# Fitting a helical minibinder to a putative pre-16S rRNA nuclease

A surface that mixes exposed hydrocarbon with charged side chains poses a double problem: a binder must cover the nonpolar parts closely without stranding the charges beside them. The target here, a putative pre-16S rRNA nuclease from Flavobacteriales, presented such a surface, assembled from helices, strands and loops.

Target sequence: MGKCLGIDFGLKRTGISISDETNKIAFPLKTVKSDSLINEIHNINKTEAIEKIIIGKPYDLKGNLLNIETNIISLVKLLKNKFPNILVNRIDERFTSKIAKQTILDSGIGKMKRRSKENIDKISATLILQSYLKKNNYD

Starting binder: DDDDDEDDAFVLAFAFMFQLALQRGEDLEEFVRDVRRGLREFFREFGLPGRSRRIFRRLLRVFRRILRRRRQ

The predicted pose of the binder on its target:
């Protein structure tokens, strides 16, 4: 059984998470420049058997789809062409992921981490992936 | 010495996932077992074996704190 990647895509930076071997728990893996994302996924797939890539739908809290969705649609097409054996799924995580990002930013525990946007992106990607794993009963 | 900050990313992510599991009434013992197993697997594969135990110990302290605050 292959692992899943979670993706929190941004125009400049993208957070990547990965599941455990049993697809029960998501882990923060790395944050990369968005223009390097395809190469990074390729490198991960060389050593991990990736079965699925999970990408969040970019809704605001009012339910409006953000403009970055156009870029994500293009990314999905590229992923399907480059990695035809990896399934690409989308998930709506506007409440879980956005609340987590805001809590991390406002948390006293994260005073030094407020400056590490890379950590915030990885954590967001982890929450996106974990929500998918729970919703799809990967237990 | 660096990073502490990378360990902190794990701790924050799992603390949040634990809070959600608690709020939703999920099996917390199973969650903690899965985190422990997964951390050992992750750091064995990504190259810092002693780090998983250190992170898991921090997680247990955080999880206990979350549980105590909910009971108040």
């Amino acid at each position: 059984m292959g692992k899943c990647l979670g993706i929190d895509f941004g125009l400049k930076r993208t957070g990547i998470s990965i599941s455990d071997e049993t697809n029960k728990i998501a882990f923060p893996l790395k944050t990369v420049k968005s223009d390097s994302l395809i190469n990074e996924i390729h490198n991960i797939n060389k050593t991990e058997a990736i079965e699925k890539i999970i990408i969040g739908k970019p809704y605001d809290l009012k339910g409006n789809l953000l403009n970055i969705e156009t870029n994500i649609i293009s990314l999905v097409k590229l992923l399907k062409n480059k990695f035809p054996n990896i399934l690409v799924n989308r998930i709506d995580e506007r409440f879980t992921s956005k609340i987590a990002k805001q809590t991390i930013l406002d948390s006293g525990i994260g005073k030094m981490k407020r400056r590490s946007k890379e950590n915030i992106d990885k954590i967001s990607a982890t929450l996106i992936l974990q929500s998918y794993l729970k919703k799809n009963n990967y237990d | 010495d660096d990073d502490d900050d990378e360990d902190d990313a794990f701790v924050l992510a799992f603390a949040f996932m634990f809070q959600l599991a608690l709020q939703r009434g999920e099996d917390l013992e199973e969650f903690v077992r899965d985190v422990r197993r997964g951390l050992r697997e992750f750091f064995r594969e990504f190259g810092l074996p002693g780090r998983s135990r250190r992170i898991f110990r921090r997680l247990l302290r955080v999880f206990r704190r979350i549980l105590r605050r909910r009971r108040q």

The binder had 72 residues and three helices. Each mutant was built on the best design so far, called the reference, and compared with it. All structures and binding outcomes described here came from computation, and none was measured.

## 1. Ala13→Trp

Ala13, in the binder's first helix, rested against target Ile123. With tryptophan there, the modelled interface deteriorated. The new residue reached target Ile25, Phe27, Pro28 and Thr126 and hydrogen-bonded to the backbone of Ala26. However, binder Phe10 and Phe14 both lost target Phe27, suggesting that the large ring gained its contacts at its neighbours' expense.

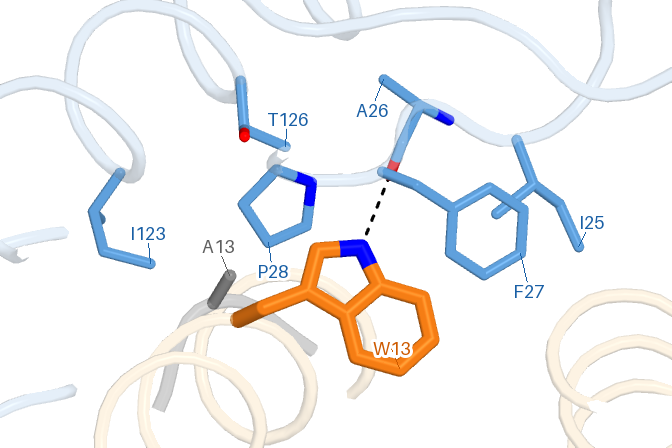
Ala13→Trp near target Ile25, Phe27, Pro28 and Ile123, with the old side chain gray, the new one orange and target residues blue. Here and below, any dashes link polar atoms that lie close in one sampled model; the discussion ignores those that don't recur across predictions.

## 2. Glu41→Met

In the second helix, binder Glu41 formed a salt bridge with target Lys3 and a hydrogen bond to the backbone of Glu21, while lying close to the like charges of Asp20 and Glu21. The modelled interface deteriorated on replacement. Methionine found no lasting partner, so relief from repulsion apparently did not repay the lost polar bonds.

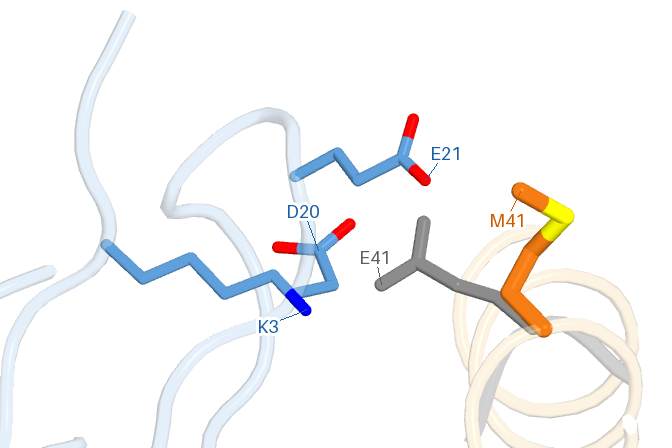
Glu41→Met beside target Lys3, Asp20 and Glu21.

## 3. Asp5→Tyr + Glu30→Ser + Glu45→Phe

Binder Asp5 made a backbone hydrogen bond to target Asn119, Glu30 grazed target Lys24, and Glu45 paired with target Lys3 near the like-charged Glu48. Together, the replacements made the modelled interface deteriorate.

Tyr5 kept the backbone bond and leaned on target Arg115, Ser30 had no steady contact, and Phe45 lay against target Glu48. Losing the salt bridge may have mattered, but the individual effects could not be separated.

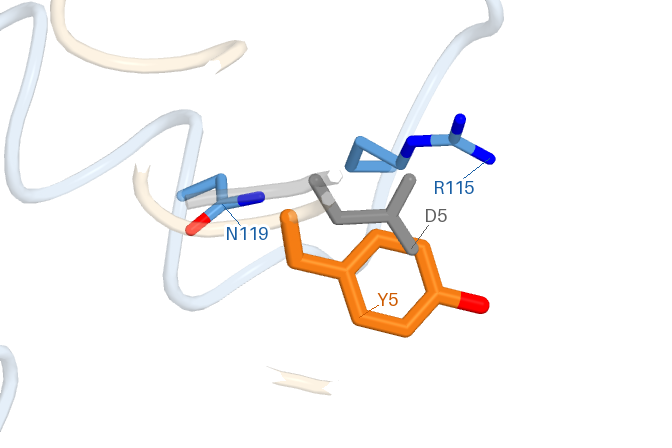
Asp5→Tyr beside target Arg115 and Asn119.

## 4. Glu41→Arg

This replacement reversed the charge of binder Glu41, which bonded to target Lys3 and the Glu21 backbone amid acidic neighbours. The mutant's modelled interface deteriorated. Arginine only brushed target Asp20 and Thr22, and binder Arg37 lost its salt bridge to Asp20. A charge that looked complementary thus seemed to cost existing bonds without supplying new ones.

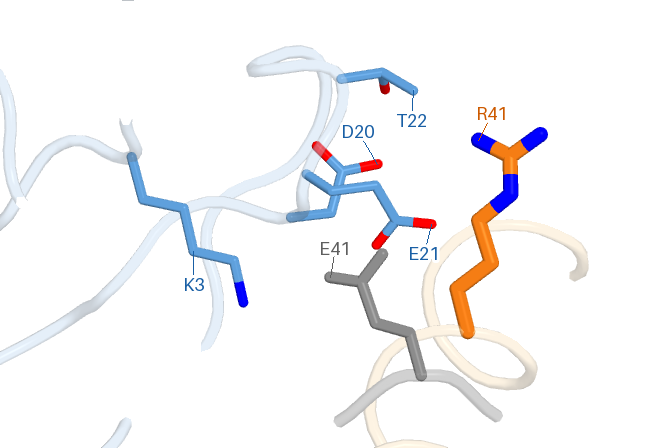
Glu41→Arg among target Lys3, Asp20, Glu21 and Thr22.

## 5. Asp34→Glu

Binder Asp34, in the second helix, lay against target Ile25. Lengthening it by one methylene caused the modelled interface to deteriorate. Glu34 gave up that contact and approached target Asp20, while binder Glu41 lost its bond to the target Glu21 backbone. The extra reach probably carried the negative charge too near the acidic loop.

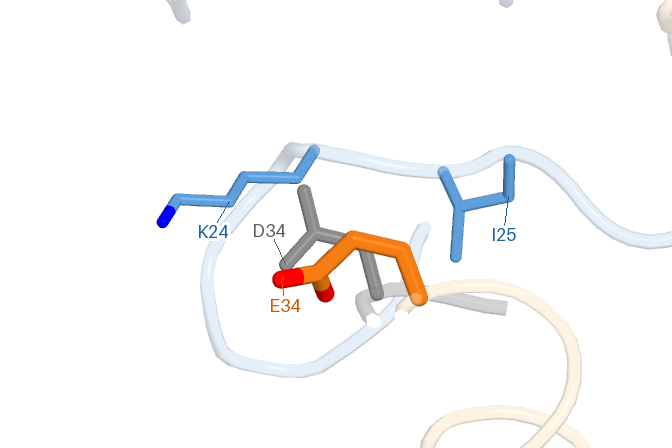
Asp34→Glu beside target Lys24 and Ile25.

## 6. Phe42→Trp

From the second helix, binder Phe42 covered a hydrophobic strand surface formed by target Ile18, Phe27 and Leu29. The modelled interface improved, and this mutant became the reference.

Tryptophan touched the same residues, but the binder shifted. Its Ala13 gained target Pro28, Arg24 paired with target Glu93, and Val62 met target Ser107, while some contacts, including the bond from Asp5 to target Asn119, disappeared. The broader ring may have covered the patch better, though the benefit could also have come from the new seating.

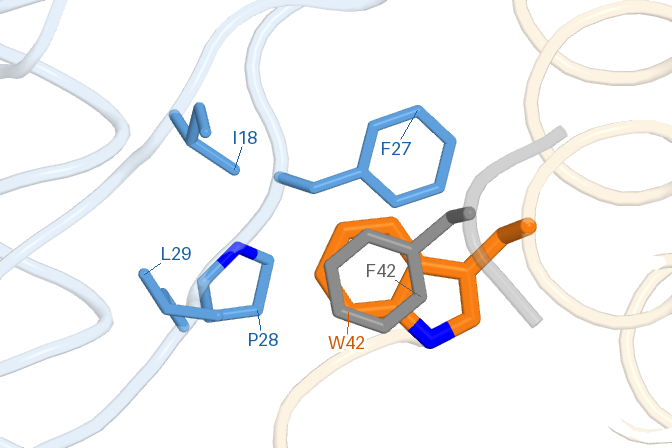
Phe42→Trp over target Ile18, Phe27, Pro28 and Leu29.

## 7. Glu26→His

Glu26, in the loop after the binder's first helix, sat against target Lys134. Histidine left a modelled interface that had deteriorated, although it touched the same lysine. The contacts did not explain this; one possibility was that a mostly neutral ring lost the carboxylate's longer-range attraction.

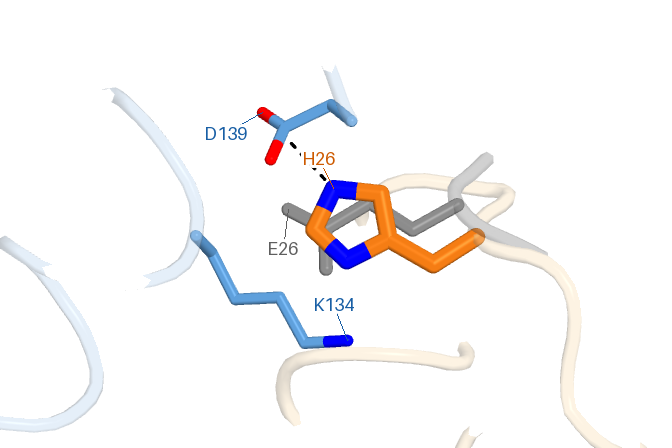
Glu26→His near target Lys134 and Asp139.

## 8. Ala9→Val

In the reference, Ala9 of the binder's first helix only skimmed target Pro28, Asn119, Lys122 and Ile123. Valine improved the modelled interface and was carried forward with Trp42. It fitted firmly against Pro28, Asn119 and Ile123, although binder Ala13 lost target Thr126. The added methyl groups probably filled a small gap.

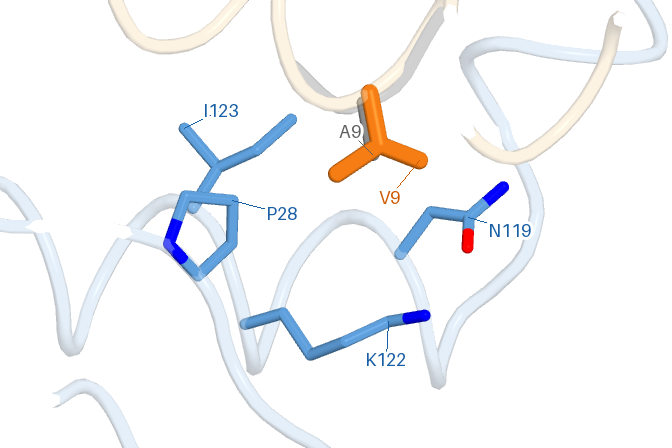
Ala9→Val among target Pro28, Asn119, Lys122 and Ile123.

## 9. Arg24→His + Arg37→Lys + Gly38→Ile

Binder Arg24 formed a salt bridge with target Glu93. Arg37 formed one with target Asp20 and hydrogen-bonded to Thr22, while Gly38 lay just within reach of target Ile25 and Phe27. The modelled interface deteriorated sharply.

The binder could no longer be placed reliably, so no new contacts could be assigned. Isoleucine might have crowded a tight approach, or removing the arginines might have weakened polar anchors; neither explanation was isolated.

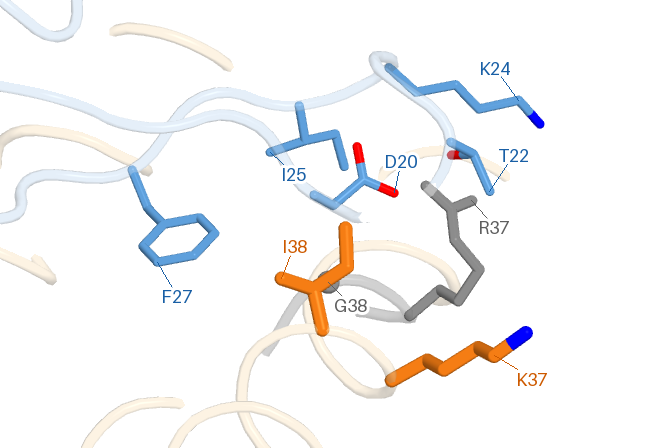
Gly38→Ile and Arg37→Lys near target Asp20, Thr22, Ile25 and Phe27.

## 10. Val9→Phe

Binder Val9 nestled against target Pro28, Asn119 and Ile123. With phenylalanine in its place, the modelled interface deteriorated greatly. The ring kept those partners and added target Lys122, but binder Val11 lost target Ile109 and Ala13 lost target Ile123. The space that alanine underfilled and valine suited was apparently too small for a ring, which may have levered the helix away.

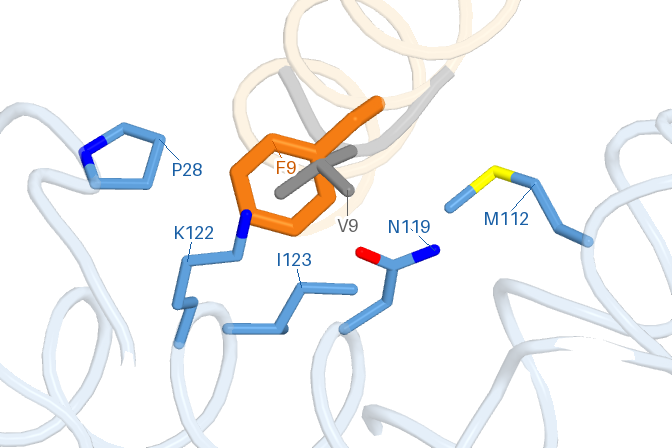
Val9→Phe among target Pro28, Asn119, Lys122 and Ile123.

## 11. Glu30→Arg

Glu30, in the binder's second helix, made only glancing contact with target Lys24 and Lys134. Reversing its charge left the modelled interface essentially unchanged, and the reference stood. Arginine held no steady contact, consistent with a peripheral position facing mostly solvent.

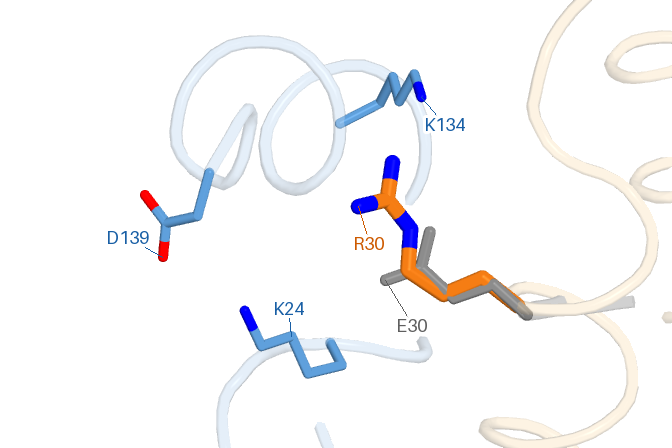
Glu30→Arg near target Lys24, Lys134 and Asp139.

## 12. Phe14→Ile + Phe16→Ile + Leu20→Arg

These positions all lay in the binder's first helix. Phe14 touched target Ile25 and Phe27; Phe16 touched target Ala100, Thr103, Ile123 and Leu127; and Leu20 scarcely reached Leu127. The modelled interface improved, and all three replacements entered the reference.

Ile14 retained target Phe27, Ile16 exchanged target Ile123 for Phe95, and Arg20 formed a salt bridge with target Glu93. Binder Gln19 also gained a hydrogen bond to target Asp106. Smaller side chains may have let the helix settle while arginine put a little-used position to work, but the credit belonged to the set.

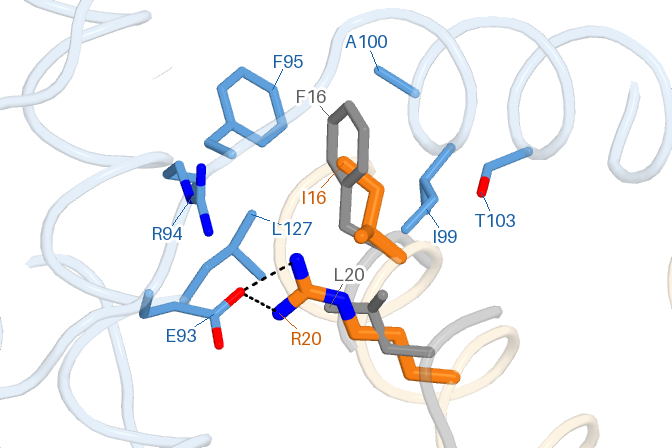
Phe16→Ile and Leu20→Arg near target Glu93, Phe95, Ala100, Thr103 and Leu127.

## 13. Val11→Ile + Glu45→Gln + Arg65→Ile

Binder Val11 touched target Ile109, Glu45 sat near the like charge of target Glu48, and Arg65, in the third helix, lay along target Asp106, Ser107 and Gly108. In this mutant the modelled interface deteriorated.

Ile11 kept its partner, Gln45 grazed target Glu48, and Ile65 had only a faint hold on target Asp106 and Ser107. Losing arginine's reach was a plausible cause, though it was not tested alone.

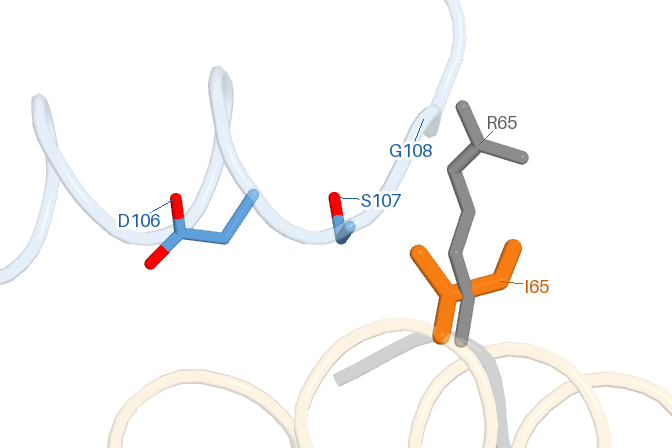
Arg65→Ile beside target Asp106, Ser107 and Gly108.

## 14. Val35→Thr

Val35, in the binder's second helix, leaned on target Ile25. The modelled interface held about level, and valine was retained. Threonine, similar in shape but polar, touched target Ile25 and Phe27 only lightly, and binder Met17 lost target Leu127. These contacts seemed to contribute little.

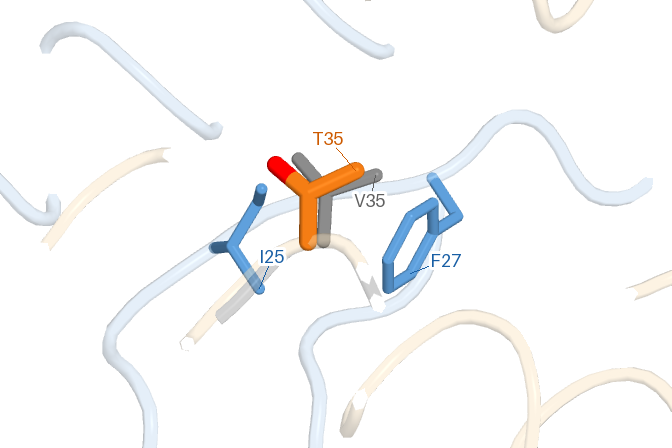
Val35→Thr beside target Ile25 and Phe27.

## 15. Glu41→Arg

In the current reference, binder Glu41 no longer paired with target Lys3, but it still hydrogen-bonded to the Glu21 backbone, close to the charges of target Asp20 and Glu21. With arginine, the modelled interface again deteriorated.

This time Arg41 did form a salt bridge with target Glu21. The backbone bond vanished, however, as did the salt bridge between binder Glu26 and target Lys134. Every replacement at position 41 had removed that backbone bond, suggesting that it outweighed the nearby repulsion.

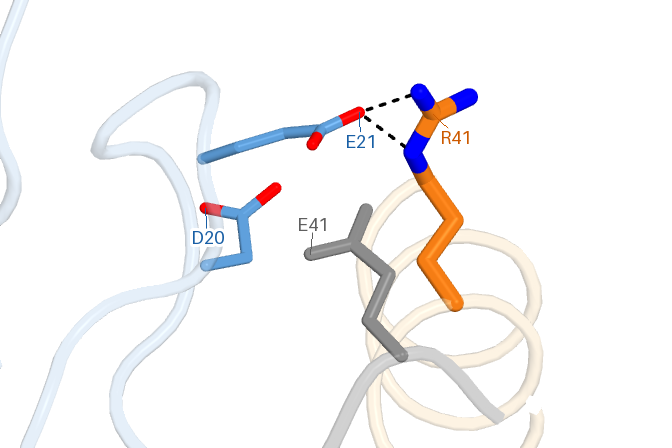
Glu41→Arg beside target Asp20 and Glu21.

## 16. Arg69→Asn

Arg69, in the binder's third helix, lay against target Asp106 and formed a salt bridge with it. The modelled interface showed no real change, so arginine stayed. Asparagine kept the contact and hydrogen-bonded to the Asp106 backbone, so one polar interaction apparently stood in for another.

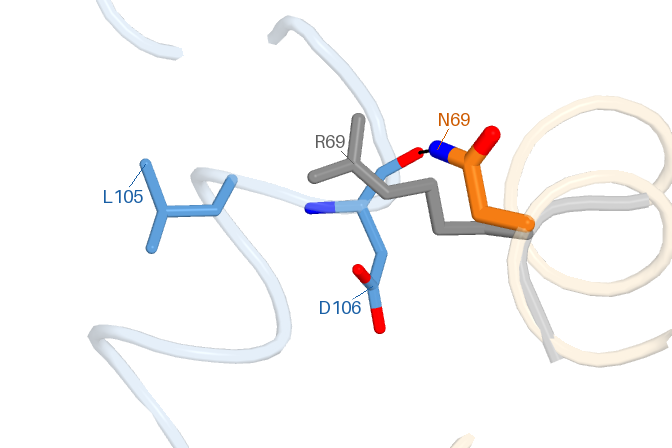
Arg69→Asn beside target Leu105 and Asp106.

## What this target wants from a binder

The best design was mutant 12, carrying Ala9→Val + Phe14→Ile + Phe16→Ile + Leu20→Arg + Phe42→Trp. Its modelled interface was confidently predicted and had improved greatly over the start.

Final binder: DDDDDEDDVFVLAIAIMFQRALQRGEDLEEFVRDVRRGLREWFREFGLPGRSRRIFRRLLRVFRRILRRRRQ

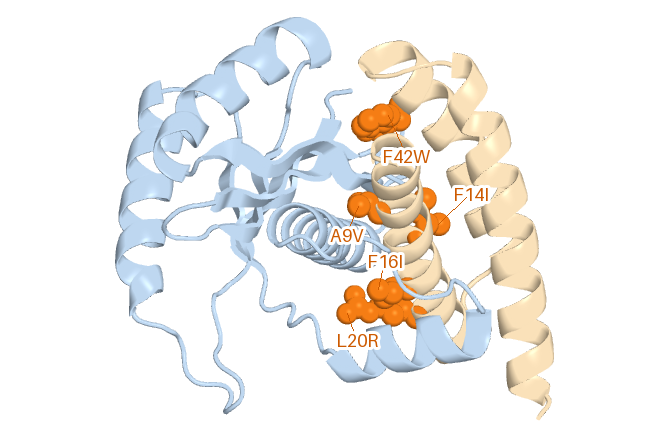
The final complex, with the target pale blue, the binder pale orange and side chains differing from the start shown as orange spheres.

The predictions favored a hydrophobic core sized position by position. The target strand carrying Phe27, Pro28 and Leu29 suited tryptophan at binder position 42, supported by Phe10, Ile14, Leu39 and Phe46. Near target Ile123, compact side chains fared best: valine at binder position 9 and alanine at 13. Binder Ile16 covered target Phe95, Ala100, Thr103 and Leu127, although its benefit was seen only together with Ile14 and Arg20.

Around the core, the favored design placed binder Arg20 against target Glu93, Glu26 against target Lys134, Arg37 against target Asp20, and Arg65 along target residues 106 to 108. The predictions preferred glutamate at binder position 41, bonded to the target Glu21 backbone, and the shorter aspartate at 34. Binder positions 30, 35 and 69 tolerated the single replacements tried.

The predictions argued against large rings at binder positions 9 and 13, against histidine at 26, and against sacrificing a backbone hydrogen bond merely to match the charge of the target's acidic loop.